Q: What is the target, and how does the starting design sit on it?

Target, endoribonuclease YbeY from Exiguobacterium sp.: MQIISNDEHELLTTSQIELVESILQHAAQLEGVEEPSELSVTYLTNAEIHEVNREWRGKDAPTDVISFAFDEMGDEEMDFMLDEDEPHLLGDLVISVERCREQAADYGHSFERELGFLAIHGFLHLLGYDHMTPEEEAEMTARQEEVLTHFELKRGNV

Starting minibinder: QRPPRSRVVRGLWEQIEQRLRKLIRRLMKELAALMQQLRASGEPDEELARKIERLRRKIARLRAMFERRKYAYTTDPDDDDARRQ

Folding the sequences together gives this model.
């Protein structure tokens, strides 16, 4: 999976961006994401994600992560060979670094734990995970914790 | 005070729009190919006709994405509950 990370405001360190990329690559392997595939991740301030949320979801409020799912995954009727130069477009993730920092403090998590959680959560939504039922919620939660545990980012860690 | 529109946010929208247009273009090519296949067969093919209709619906949903915002997801209160256990 090719990941395009955008952090023009330099809100994150290089190692934090690389951590997110590693987390998402591992999640993609666990989910059996077909190659070639592409995902973008854009890191924003609260003011910027507020603007995105207002324009795209009609909600005049900030949020922590937004996913833009292109409905390309899991459609067998659309199973055709792509040009090698045109990967499967999974979608786009948008993360508020400021909101992530606030939530990490509020929950008593490390910043890296919260950052990884928001990235995985948004990514699973791109793949069609939902939490409309208790069973769906449990499955999504279990996968999120499995990935975070692999990177030693458990609840309550510093 | 409302902050001015960020150059970064503008770049994000351009990137999303470009990707969406690429996807729609590919799906339109596949639609044309399937329609030609249906005409060339000369016989009724319900499975192929059904595939064509699903593809038309997918293209229509993607074209409406910027107008209706149906394909954008965010965290909701339930995500915070999952982390508080």
């Amino acid at each position: 999976m090719q990941i395009i990370s955008n952090d023009e405001h330099e809100l994150l360190t290089t190692s934090q961006i690389e951590l997110v990329e590693s987390i998402l690559q591992h999640a993609a392997q666990l989910e059996g994401v077909e190659e070639p595939s592409e995902l973008s991740v854009t890191y924003l301030t609260n003011a910027e994600i507020h603007e995105v949320n207002r324009e795209w979801r009609g909600k005049d409020a900030p949020t922590d992560v937004i996913s833009f799912a292109f409905d390309e995954m899991g459609d067998e009727e659309m199973d055709f060979m792509l040009d090698e130069d045109e990967p499967h477009l999974l979608g786009d993730l948008v993360i508020s670094v400021e909101r992530c920092r606030e939530q990490a403090a509020d929950y008593g998590h490390s910043f890296e734990r919260e950052l990884g959680f928001l990235a995985i959560h948004g990514f699973l939504h791109l793949l069609g995970y939902d939490h409309m039922t208790p069973e769906e919620e449990a499955e999504m939660t279990a996968r999120q914790e499995e990935v975070l545990t692999h990177f030693e980012l458990k609840r309550g860690n510093v | 005070q409302r902050p001015p529109r960020s150059r970064v946010v503008r770049g994000l929208w351009e990137q999303i729009e470009q990707r969406l247009r690429k996807l729609i273009r590919r799906l339109m090519k596949e639609l044309a190919a399937l329609m030609q296949q249906l005409r060339a067969s000369g016989e009724p093919d319900e499975e192929l006709a059904r595939k064509i209709e699903r593809l038309r619906r997918k293209i229509a949903r993607l074209r409406a994405m910027f107008e209706r915002r149906k394909y954008a997801y965010t965290t909701d209160p339930d995500d915070d509950d999952a982390r508080r256990q």

A: The binder's first helix lays Val9, Leu12, Trp13, Ile16 and Leu20 across a target surface that includes Val52, Trp56, Phe68, Phe70 and Val94. Its second helix meets acidic target residues, and its tail reaches toward target Tyr107. All structures and binding changes here are computed predictions, not experimental observations.

Q: What do the binder mutations Arg69Tyr, Tyr73Leu and Asp79Thr do?

A: Predicted affinity is about the same, so the starting design stays. Tyr69 keeps target Trp56 and adds Phe68, but Leu73 gives up target Ala69 and the pose shifts. These changes may cancel.

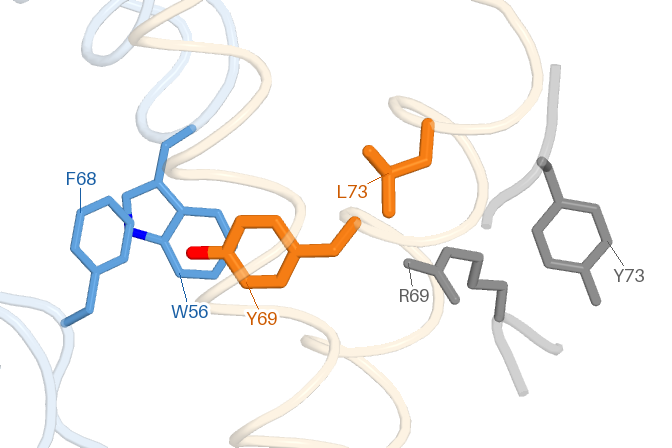
Arg69Tyr and Tyr73Leu near target Trp56 and Phe68, with old side chains gray, new ones orange and target residues blue. Only one of the repeated predictions is pictured each time, with dashes for its possible hydrogen bonds; the discussion ignores those that don't recur across predictions.

Q: And Arg19Lys, Glu30Lys and Arg83Ala?

A: The modelled interface improves, making this the best design so far. Lys19 retains the salt bridge to target Asp92, drops Glu38 and hydrogen-bonds to Ser40. Lys30 adds a salt bridge to target Asp83, while Ala83 sheds the arginine's contacts. Positive charge at 30 plausibly suits that acidic region, though no mutation is isolated.

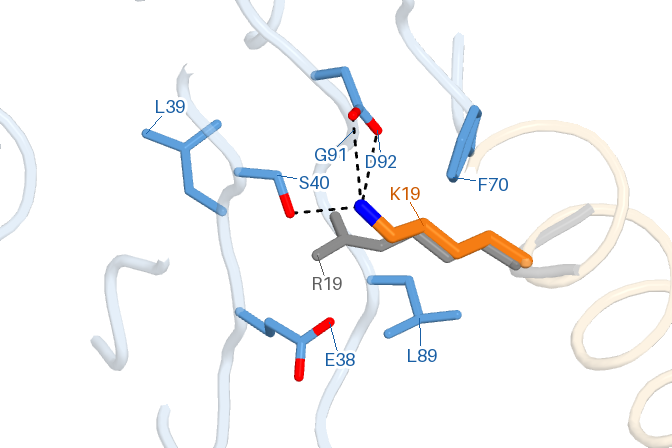
Arg19Lys near target Glu38, Ser40, Phe70 and Asp92.

Q: What about Thr75Gln and Gln85Met?

A: Computed binding holds level, and neither is kept. Position 75 lets go of target His121 and His125, and position 85 of Tyr107, so these tail contacts seem to contribute little.

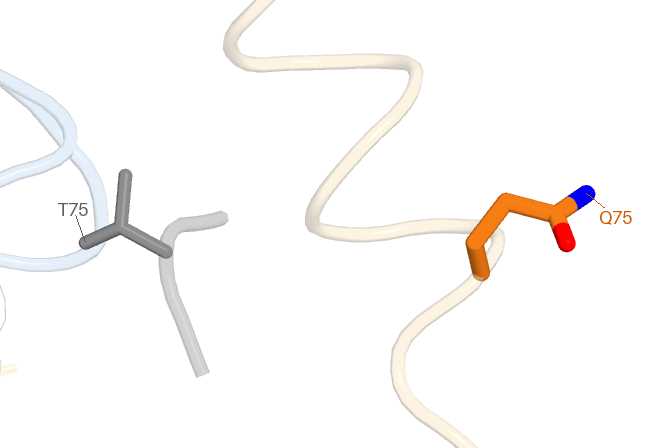
Thr75Gln, with no target residue close enough to draw.

Q: How do Lys58Trp and Asp80Asn fare?

A: They bring a predicted gain and are carried forward. In the second helix, Trp58 trades a salt bridge to target Asp71 for packing against Asp71, Glu72 and Met81, plus a hydrogen bond to the Phe70 backbone. Binder Arg61 also gains bonds to that stretch of backbone, and Asn80 bonds to target Asp64. The indole's broad face and hydrogen-bond donor may both help.

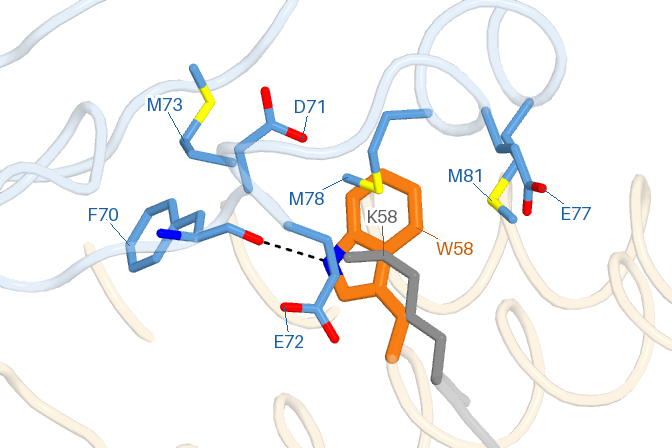
Lys58Trp near target Phe70, Asp71, Glu72 and Met81.

Q: What follows from Leu20Phe, Lys30Phe and Lys70Arg?

A: Predicted affinity is far lower, so the variant is dropped. Phe20 still rests on target Phe70, and Arg70 makes no lasting contact. Phe30, however, loses lysine's packing and backbone hydrogen bond at target Phe80, and binder Trp58 loses its backbone bond. Either loss could contribute.

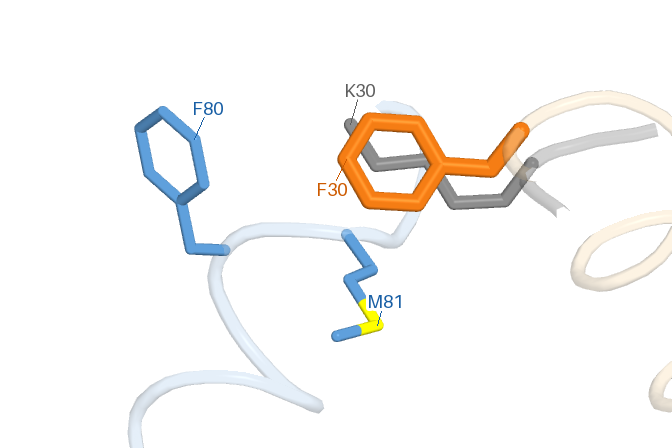
Lys30Phe near target Phe80 and Met81.

Q: And Pro4Gly, Val9Ala and Pro77Ile?

A: Computed binding goes down, and they are discarded. Val9 fitted against target Glu48, Glu51 and Val52, whereas the smaller alanine reaches only Glu51. Ile77 also leaves target Thr63. Thinner packing is a likely cause, and removing prolines may loosen the loops.

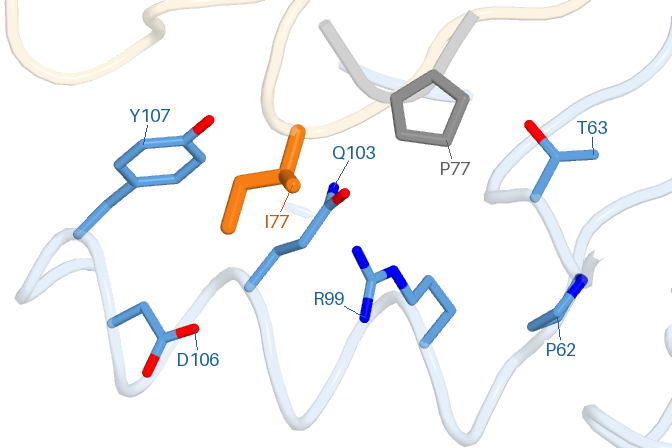
Pro77Ile near target Pro62 and Thr63.

Q: What happens with Val8Arg, Asp81Gly and Arg84Lys?

A: The result is a predicted loss, so none is retained. Arg8 gains a salt bridge to target Glu8, but Gly81 forfeits hydrogen bonding to target Tyr107, and Lys84 loses the bridge to Glu114. The pose shifts, which makes the cause hard to assign.

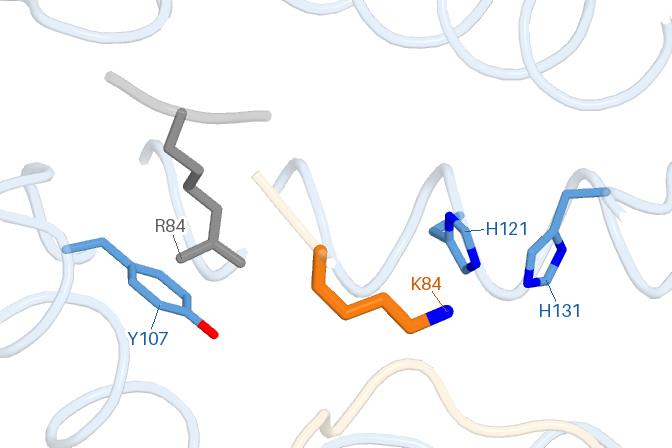
Arg84Lys near target Tyr107, His121 and His131.

Q: How about Trp13Thr, Lys70Gly and Thr75Ser?

A: Predicted affinity is higher, and this becomes the best design so far. Thr13 only grazes target Glu55 and Trp56, where tryptophan had packed, while binder Leu20 now reaches Trp56. Gly70 and Ser75 make little or no contact. Removing bulk may let the helix settle, but the contacts do not clearly explain the gain.

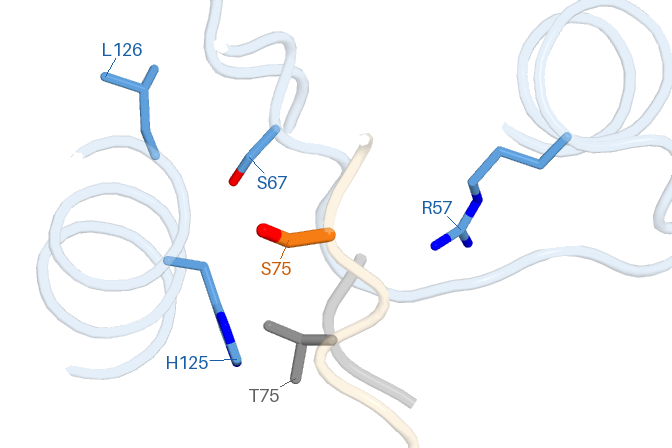
Thr75Ser near target Arg57, Ser67 and His125.

Q: What do Arg26Leu, Leu55His and Asp78Asn do?

A: The modelled interface deteriorates, and the variant is set aside. Leucine cannot maintain Arg26's salt bridge to target Glu86, a plausible cause since positions 55 and 78 have little contact before or after.

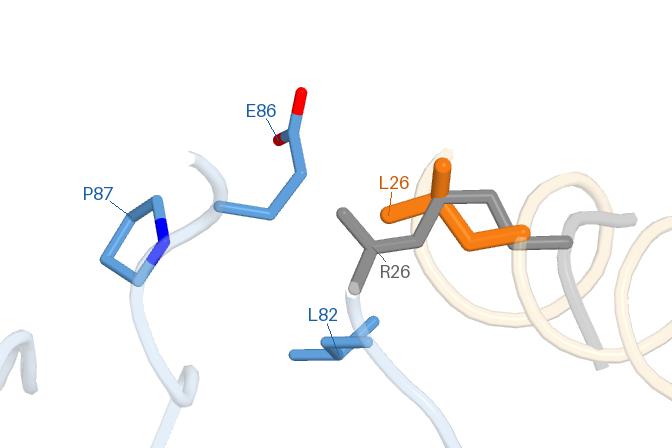
Arg26Leu near target Leu82, Glu86 and Pro87.

Q: And Arg5Leu, Arg7Pro and Arg54Ile?

A: There is no clear predicted change, so they are not adopted. Leu5 lies against target Glu55 instead of pairing with its charge, and binder Arg2 takes over that salt bridge, perhaps compensating. Pro7 loses the bridge to target Glu8, and position 54 remains peripheral.

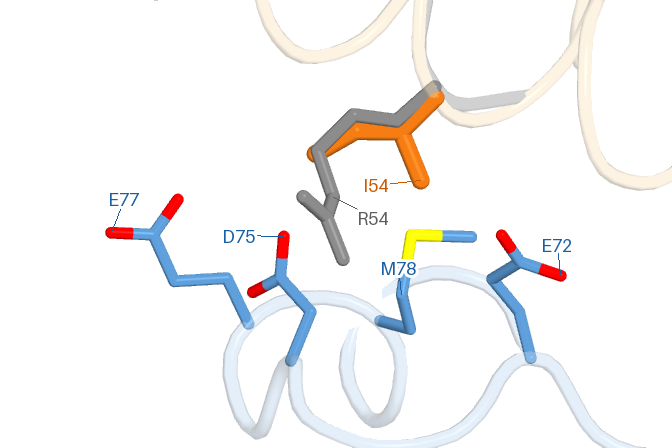
Arg54Ile near target Glu77 and Met78.

Q: What about Thr74Tyr, Asp76Asn and Asn80Ala?

A: Computed binding barely moves, leaving the best design so far in place. Tyr74 bonds to the target's Trp56 backbone. Asn76 exchanges salt bridges with target Arg57 and Lys59 for hydrogen bonds involving Arg57, Val65 and Ser67, and position 80 moves from target His131 to Asp64 and His121. The tail seems to swap comparable contacts.

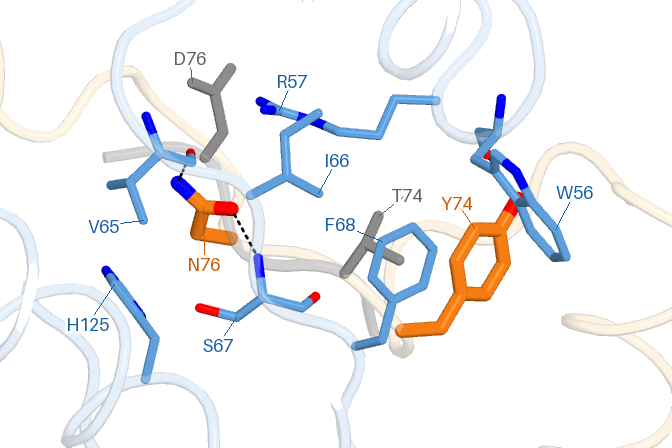
Thr74Tyr and Asp76Asn near target Trp56, Arg57, Val65 and Ser67.

Q: How do Arg5Lys and Leu12Lys fare?

A: They give a large predicted loss and are dropped. The binder can no longer be placed reliably, so new contacts are unknown. Arg5Lys preserves the charge that paired with target Glu55. Leu12 sat against target Thr42 and Val94, making the cost of burying a charge there the likelier explanation.

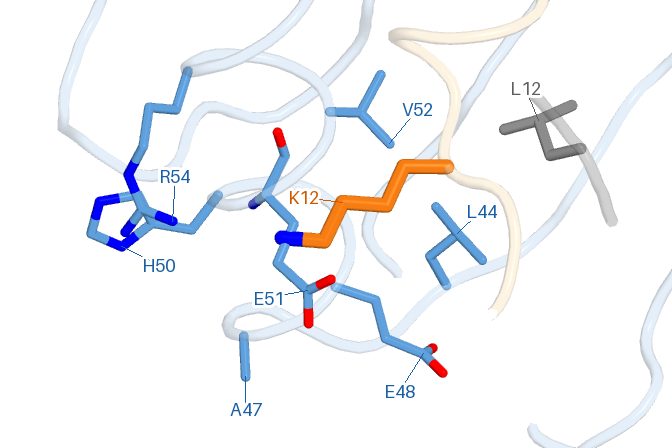
Leu12Lys laid onto the earlier pose, near target Leu44, Glu48, Glu51 and Val52.

Q: And Glu17Asp, Leu34Ala and Ser75Gly?

A: Computed binding goes down sharply, and none is kept. The shorter Asp17 scarcely reaches target Trp56, Ala34 loses target Phe80, and Gly75 remains marginal. Binder Leu20 also leaves Trp56, while Trp58 and Arg61 lose bonds to the target backbone, suggesting that both helices sit less well.

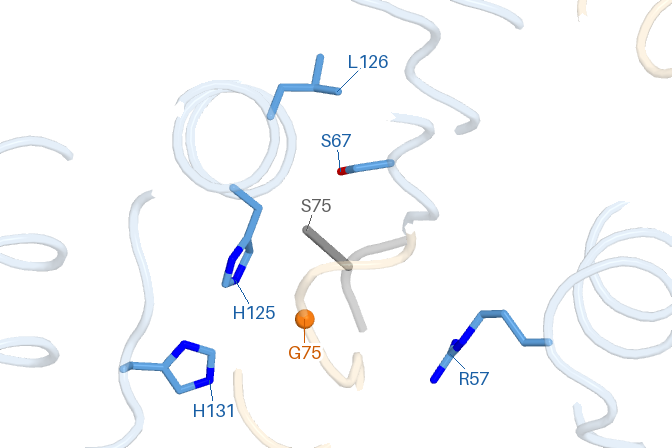
Ser75Gly near target Arg57, Ser67 and His125.

Q: What comes of Glu17Leu, Leu23Ile and Lys30Tyr?

A: The modelled interface deteriorates greatly, so these are discarded. Leu17 only brushes target Trp56, though Ile23 adds target Leu89. Tyr30 touches target Glu77 and Phe80 but lacks lysine's backbone hydrogen bond. The pose shifts, and binder Trp58 and Arg61 again lose backbone bonds. An aromatic at 30 may fit poorly, but neither variant carrying one isolates it.

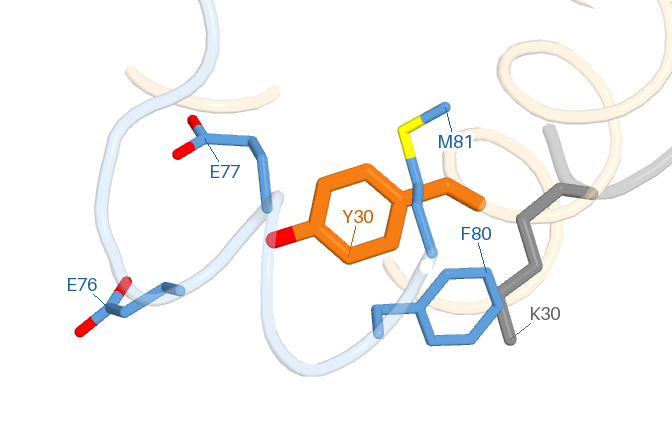
Lys30Tyr near target Glu77, Phe80 and Met81.

Q: What about Arg5Leu, Arg26Lys and Ala72Val?

A: Predicted affinity is higher, and all are carried forward. Leu5 again rests on target Glu55, and Lys26 preserves the Glu86 salt bridge. Where alanine made no stable contact, Val72 nestles against target Trp56, Arg57 and Phe68, and its backbone bonds to Arg57. This added packing is the likeliest contributor, as Leu5 also appeared in a neutral variant.

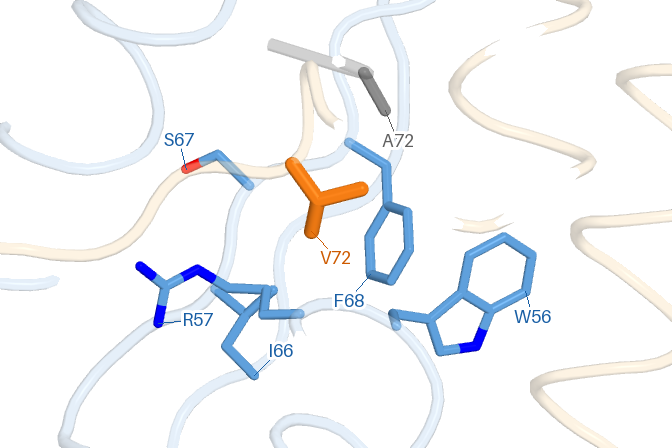
Ala72Val near target Trp56, Arg57 and Phe68.

Q: And Arg10Leu, Phe66Tyr and Asn80Asp?

A: Computed binding is essentially unchanged, so they are not adopted. Positions 10 and 80 make no lasting contact in either form, and position 66 just skims target Trp56. Binder Thr13 loses a hydrogen bond to Trp56 at no evident cost.

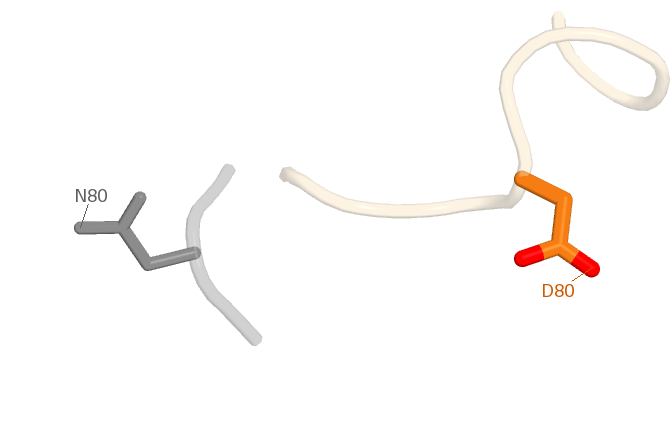
Asn80Asp, with no target residue close enough to draw.

Q: Which design is best overall?

A: The variant that added Arg5Leu, Arg26Lys and Ala72Val, with a confidently modelled interface and far higher predicted affinity than the start.

Its sequence: QRPPLSRVVRGLTEQIEQKLRKLIRKLMKKLAALMQQLRASGEPDEELARKIERLRRWIARLRAMFERRGYVYTSDPDDNDAARQ

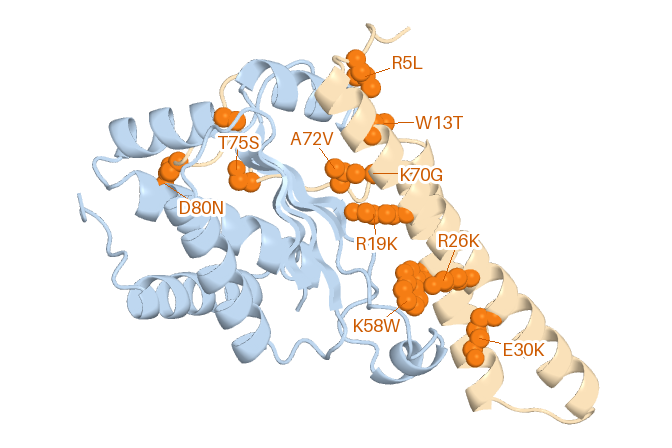
The final complex, with the target pale blue, the binder pale orange and side chains that differ from the start as orange spheres.

Q: What does this target want from a binder?

A: The predictions favor a nonpolar core: binder Val9 on target Val52, Leu12 on Thr42 and Val94, and Ile16, Leu20, Leu23 and Val72 around the aromatic patch of Trp56, Phe68 and Phe70. A small threonine is accommodated at binder position 13. In the second helix, they favor Trp58 and Arg61 donating hydrogen bonds to the target backbone from Ala69 to Asp71. At the edges, they favor positive side chains at binder 19 and 26, facing target Asp92 and Glu86, and lysine at 30.

Most tail changes are harder to interpret, and several make little predicted difference. The changes to avoid, each seen only alongside other mutations, are a charge at binder position 12, a smaller side chain at 9 or 34, loss of the charge at 26, aromatics at 30, and swapping Glu17 for aspartate or leucine.